Engineer: The target is a TetR family regulatory protein from Nocardia africana, possibly just one domain of it: MVTTAVQLADREGLAAATLPKIAAALSVTPMSIYRHIGSKNELLGLMSDAGMGAPPELPSGSWRSMLRAWALAQLERHRARPWLTQLPITGPPNGPNTVAWMDAGLRALRDTALDWPAKVGAIMVVSG

The starting design is an 81-residue minibinder: SFSYAALQLALALIRHAREPGAEEAVKEELRLIRDNNPEISDEEYRDLLSAIESFFEKVGGNPEKITVDDILDFLEKVFFS

Predicted complex (target, then binder):
């Protein structure tokens, strides 16, 4: 069902990814979808995670070159699926791809002398 | 600690970068950060202030012109020197 929602957003824009239209595409009732996702905001979070996909493998190099590649990869994902920028930020990251993107950014900084809070701050700035 | 102060500054940059008067707002946050973190030396404070000024000089007050390299330059000044 999340895949169907992503495909609908890709074809017709984020506004088209409504519960009635997703349900119609799956030949089920909208209530059936609510049993699986709980809320529209939860669906949007799942769509963000699925739409971003897994991070690419970053080339080995300096922290600067790896973090550049990480940032450019994020920008390309938003270019490929512009509706990703329209999604509201409603809570902490949740989902395997979202965690993988965070992990990839932190790994770009692993050989630096930065402590954990500094590494988190650096990726937040790059993402922002 | 300096790492905590650097994190707070990075968050201030994110919060204010797309607002009018962004440079002044980030500088004000830096003053508050120093006030709350007395272990920050005068040299460290000046380095942070220089990083803010260098970032906004390149951006020129137009947040649409912020590049990945501008952000990386800022991070390098703040966290690595």
């Amino acid at each position: 069902m999340v895949t169907t929602a992503v495909q609908l957003a890709d074809r017709e824009g984020l506004a088209a990814a409504t519960l009635p239209k997703i349900a119609a595409a799956l030949s089920v009732t909208p209530m059936s979808i609510y049993r699986h996702i709980g809320s529209k905001n939860e669906l949007l979070g799942l769509m963000s995670d699925a739409g971003m996909g897994a991070p690419p493998e970053l080339p080995s190099g300096s922290w600067r070159s790896m973090l550049r590649a990480w940032a450019l990869a994020q920008l390309e994902r938003h270019r490929a699926r512009p509706w990703l920028t329209q999604l509201p930020i409603t809570g902490p990251p949740n989902g395997p791809n979202t965690v993988a993107w965070m992990d990839a950014g932190l790994r770009a900084l692993r050989d630096t002398a930065l402590d954990w809070p500094a590494k988190v701050g650096a990726i937040m700035v790059v993402s922002g | 600690s300096f790492s905590y102060a650097a994190l707070q500054l990075a968050l201030a940059l994110i919060r204010h970068a797309r607002e009018p008067g962004a440079e002044e707002a980030v500088k004000e946050e830096l003053r508050l950060i120093r006030d709350n973190n007395p272990e920050i030396s005068d040299e460290e404070y000046r380095d942070l202030l220089s990083a803010i000024e260098s970032f906004f000089e390149k951006v020129g007050g137009n947040p649409e012109k912020i590049t990945v390299d501008d952000i990386l330059d800022f991070l390098e000044k703040v966290f690595f020197s």

Where do they meet?

Analyst: At a mostly helical, hydrophobic site. The binder's helix 1 lies along target residues D115 to V125. Its helix 4 covers target W63, L67, V125 and V126, with acidic side chains facing target R64 and R68. Every structure and binding effect here is computed, and none is measured.

Engineer: The first change is I71R, in binder helix 4, where the isoleucine rests against target V125 and V126. Say whether it raises predicted binding.

Analyst: It does, by a lot, and this variant becomes the running best. The arginine keeps both valine contacts, reaches target G128 and hydrogen bonds to the backbone of V125. Its long stem probably stands in for the isoleucine while its polar tip anchors it.

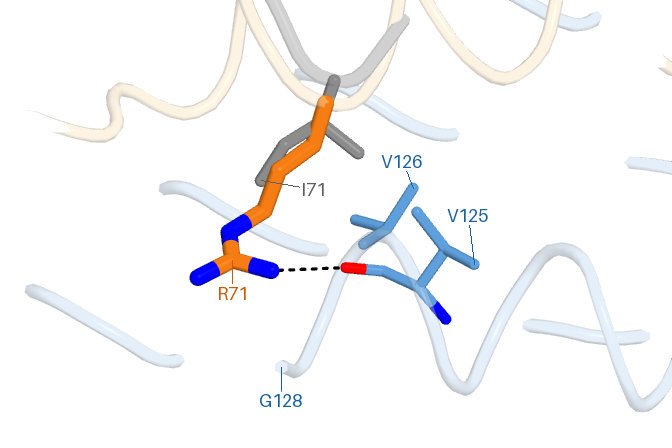
I71R beside target V125, V126 and G128, with the old side chain gray, the new one orange and target residues blue. In every panel, a dashed line is a polar contact in that particular model; some don't hold up in repeat predictions, and the text doesn't count them.

Engineer: Next come S3T and E76F together. Binder S3, in helix 1, only grazes target D115 and A118, while E76, in helix 4, touches target W63 and forms a salt bridge with R64. How does this variant stack up against the running best?

Analyst: Far behind it in predicted binding. The threonine makes the same faint contacts, and the phenylalanine loses the salt bridge and hardly reaches W63. That makes position 76 a suspect, but the two changes cannot be separated.

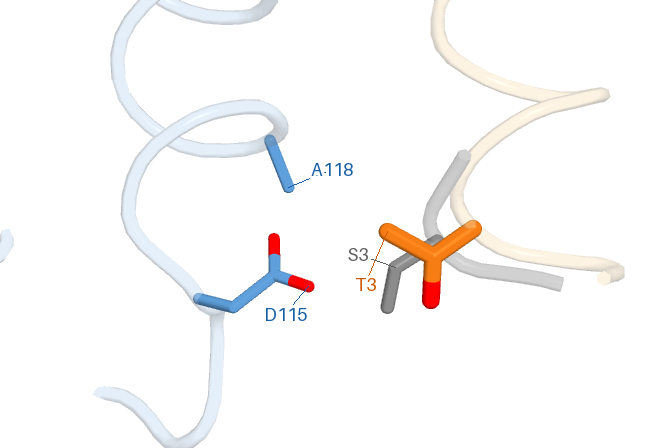
S3T near target D115 and A118.

Engineer: R71A shortens the binder arginine that meets target V125, V126 and G128. Does this variant bind less or more avidly than the running best?

Analyst: Much less avidly, the prediction says. Alanine only brushes the valines and loses the hydrogen bond, so the position seems to need reach.

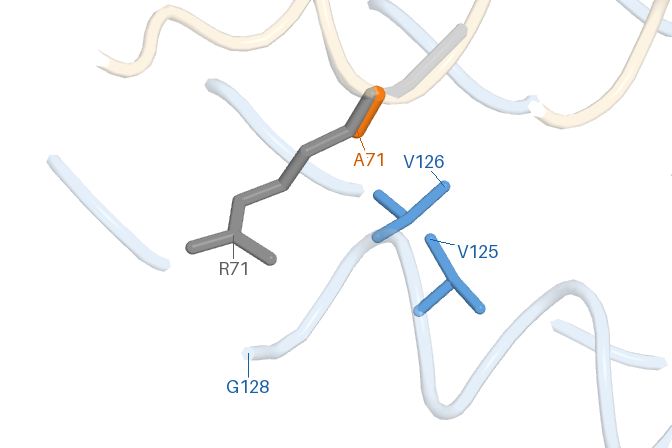
R71A with target V125, V126 and G128.

Engineer: Binder D69, in helix 4, forms salt bridges with target R64 and R68. Does the D69E variant bind more tightly than the running best?

Analyst: No, predicted binding is essentially unchanged, so D69 stays. Glutamate pairs with the same arginines, whose flexibility probably accommodates the extra length.

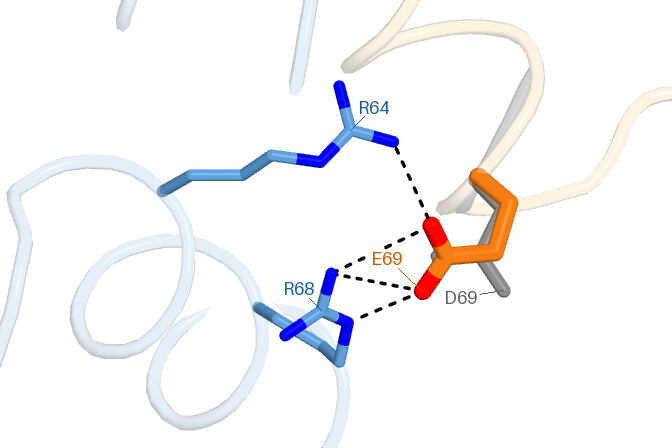
D69E facing target R64 and R68.

Engineer: Now L72I with F80K. Binder L72 lies against target R64, L67 and R68, with a backbone hydrogen bond to R64. Binder F80, in the tail after helix 4, touches target W63, T112 and L114. Say whether the pair raises binding.

Analyst: It doesn't; it lowers predicted binding. The isoleucine picks up W63 but gives up L67 and the hydrogen bond, and the lysine finds no lasting partner. Removing an aromatic ring from a hydrophobic patch is a plausible cost, though either change could be responsible.

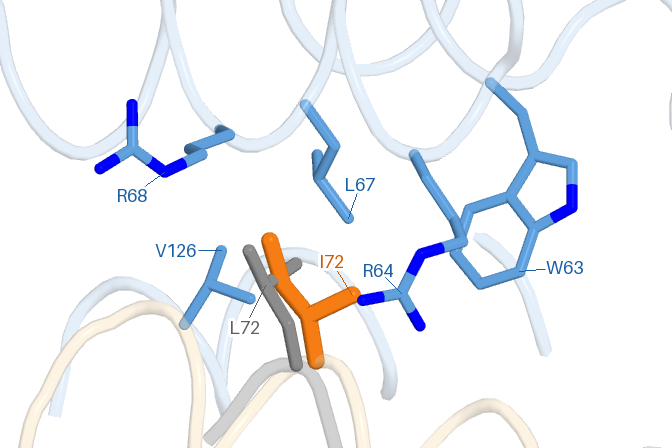
L72I among target W63, R64, L67, R68 and V126.

Engineer: E76Y replaces the binder glutamate that meets target W63 and R64. How does it stack up against the running best?

Analyst: Roughly level in the prediction, and it is not kept. Tyrosine loses the salt bridge but stays against W63, while binder L72 gains target V126 and binder F79 gains target A122. The salt bridge appears replaceable, perhaps because this packing compensates.

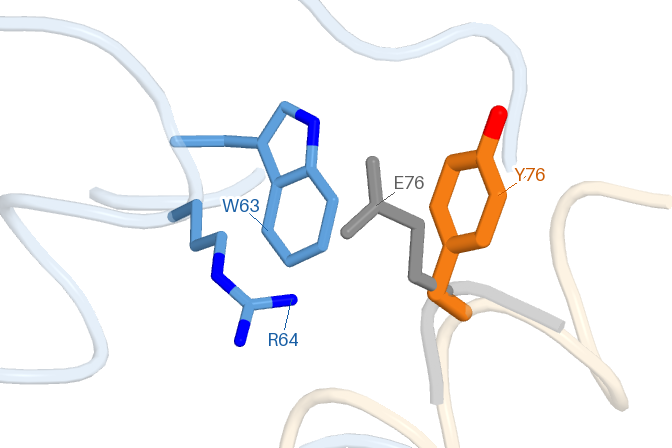
E76Y beside target W63 and R64.

Engineer: Then L11K and D73I. Binder L11, in helix 1, touches target M124, and binder D73, in helix 4, forms a salt bridge with target R64. Less avid or more?

Analyst: More avid, as modelled, and both changes enter the running best. The lysine still leans on M124, presumably through its hydrocarbon stem, while the isoleucine scarcely meets R64. Binder D69 also loses its bridge to R64, but binder L72 and F79 gain target V126 and A122. Helix 4 may settle better, though the tyrosine variant gains those same contacts without benefit. Neither change can take the credit alone.

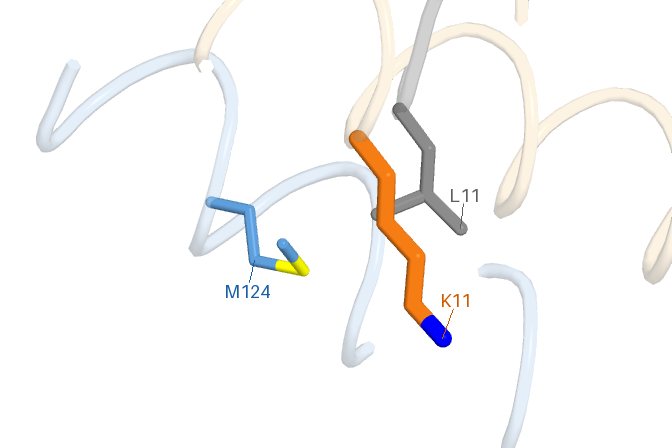
L11K against target M124.

Engineer: R71W puts a large ring where the binder arginine touches target V125, V126 and G128 and bonds to the V125 backbone. Does this variant bind more tightly than the running best?

Analyst: No, predicted binding is much weaker. Tryptophan reaches V125 and G128 but loses V126 and the hydrogen bond, and some nearby packing goes too. With isoleucine, alanine and tryptophan all well behind arginine, the likely requirement is a long, flexible hydrogen bond donor.

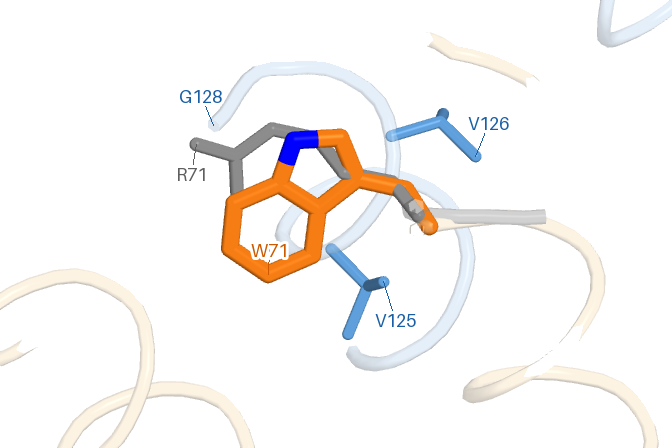
R71W with target V125, V126 and G128.

Engineer: Binder E76 still touches target W63 and pairs with R64. Say whether E76L raises binding.

Analyst: It doesn't; predicted binding falls sharply. The variant has no reliable placement on the target, so there are no new contacts to interpret. Since glutamate and tyrosine both serve here, the position may need a side chain that meets W63 and ends in a polar group, which leucine and phenylalanine lack.

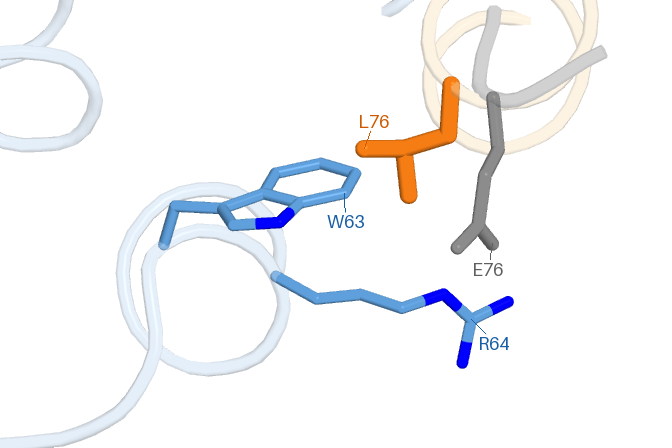
E76L near target W63 and R64, with the variant laid onto the earlier design's pose.

Engineer: Binder F79, in helix 4, nestles against target L114, A118, G121 and A122. How does F79W stack up against the running best?

Analyst: Behind it in predicted binding. Tryptophan keeps those contacts, adds V125 and hydrogen bonds to the backbone of A118. However, binder F74 and L75 lose target V125, and L75 also loses V126. The bigger ring probably gains its contacts at its neighbors' expense.

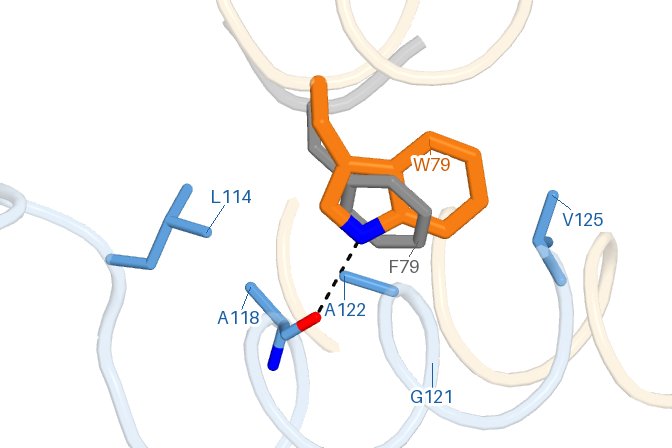
F79W among target L114, A118, G121, A122 and V125.

Engineer: A25K is in binder helix 2, where the alanine has no persistent contact with the target. Does this variant bind less or more avidly?

Analyst: It is predicted to bind more avidly, and it becomes the running best. The lysine has no persistent contact either, so the interface does not explain the gain. An effect on the binder's own fold or charge is only a guess.

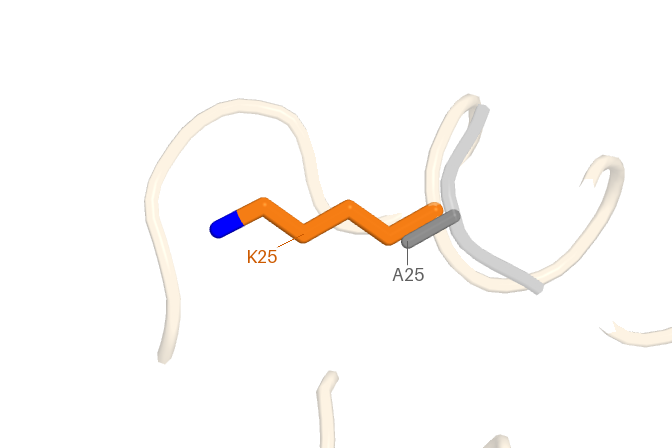
A25K, with no target residue close enough to be drawn.

Engineer: D69E comes up again, now with binder D69 paired only to target R68. Does this variant bind more tightly than the running best?

Analyst: No, computed binding is about the same, and D69 remains. Glutamate reaches R64 as well as R68, which suggests that another salt bridge to R64 is worth little here.

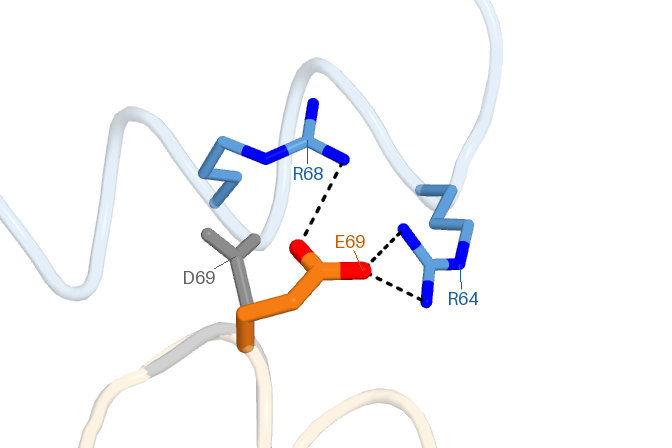
D69E with target R64 and R68.

Engineer: Next are V59T and I73D. Binder V59, in helix 3, stays clear of the target, and binder I73 just skims target R64. Say whether they raise binding.

Analyst: They don't; predicted binding drops. The threonine stays off the target, while binder D73 and D69 both regain salt bridges to R64. Exposed charge pairs compete with water and may yield little, or threonine may unsettle helix 3. The pairing leaves the cause open.

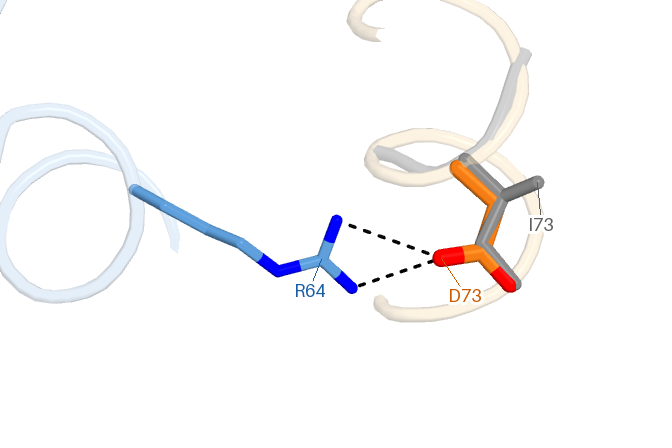
I73D beside target R64.

Engineer: In the running best, binder S3 hydrogen bonds to target D115 and touches P117. How does S3K stack up?

Analyst: Far behind, by prediction. Despite the acidic partner nearby, lysine loses the hydrogen bond and only glances off L114 and D115. Binder L7 also loses target V120, and binder L75 loses target V125 and V126. A long side chain probably fits poorly here and disturbs the seating of both helices.

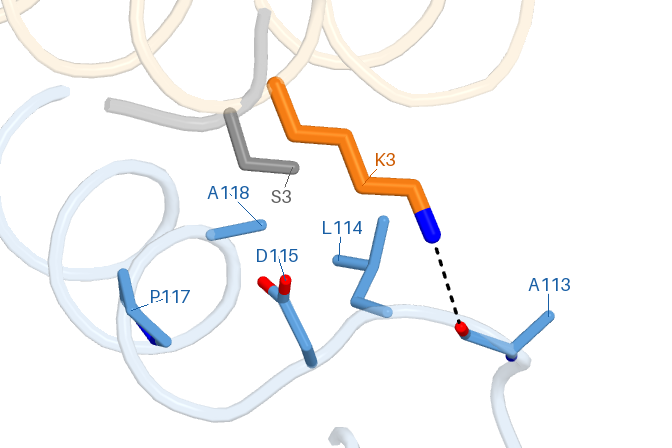
S3K near target A113, L114, D115, P117 and A118.

Engineer: D35E alters a binder helix 2 residue that makes no regular contact with the target. Less avid or more?

Analyst: About equally avid in the prediction, so it is not carried forward. Glutamate also stays off the target, and keeping the same charge there would be expected to matter little.

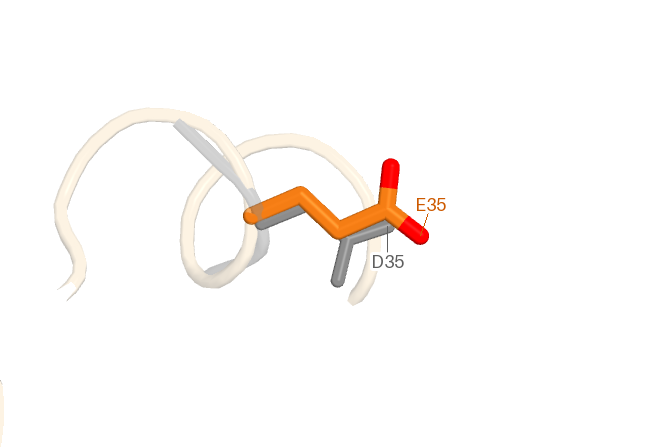
D35E, with no target residue near enough to be drawn.

Engineer: Now K11L with R71A. Binder K11 rests on target M124, and binder R71 holds the V125 backbone while touching V125, V126 and G128. Does this variant bind more tightly than the running best?

Analyst: No, predicted binding is far weaker, and the binder sits differently. Its L11 now meets target W70, A71 and Q74, and its alanine at 71 has no stable contact. R71A alone is already costly in an earlier variant, so losing that anchor probably matters, though K11L may contribute.

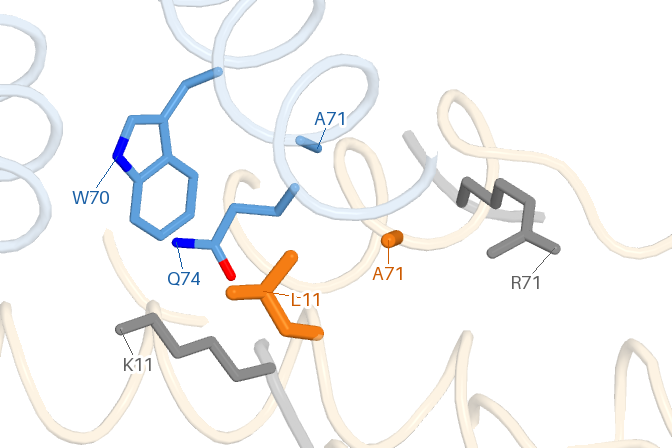
K11L and R71A with target W70, A71 and Q74, the old binder laid onto the new pose.

Engineer: Which design is best overall?

Analyst: The one carrying I71R, L11K, D73I and A25K. It is predicted to bind far better than the start, with a confidently modelled interface. Its sequence is: SFSYAALQLAKALIRHAREPGAEEKVKEELRLIRDNNPEISDEEYRDLLSAIESFFEKVGGNPEKITVDDRLIFLEKVFFS

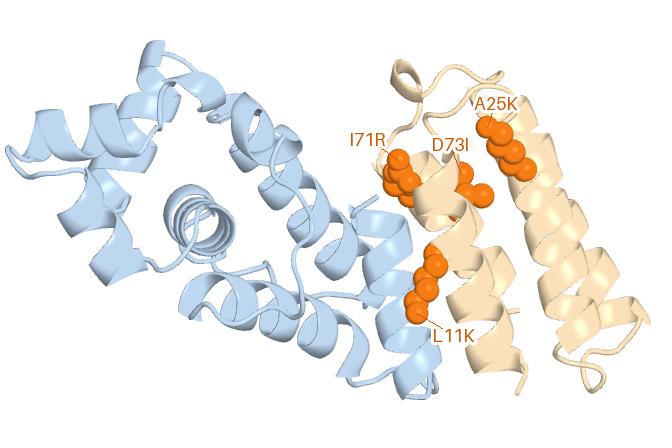
The whole final complex, with the target pale blue, the binder pale orange and the side chains that differ from the start as orange spheres.

Engineer: So what does this target want from a binder?

Analyst: The predictions most clearly favor arginine at binder position 71, lying across target V125 and V126 and bonding to the backbone. Around it they favor a hydrophobic face, with binder V68, L72, F74, L75, F79 and F80 covering the surface from target W63 to V126. Phenylalanine suits 79 better than tryptophan. In binder helix 1, they favor a small serine at 3 beside target D115, with L7, A10, the stem of K11 and I14 following the target from P117 to M124.

Either acid serves at binder 69, and glutamate or tyrosine at 76. Binder K11 and I73 are supported only as a pair, and K25 helps for reasons the contacts do not show. The predictions argue against alanine or tryptophan at 71, leucine at 76 and lysine at 3, and give no reason to add salt bridges to target R64.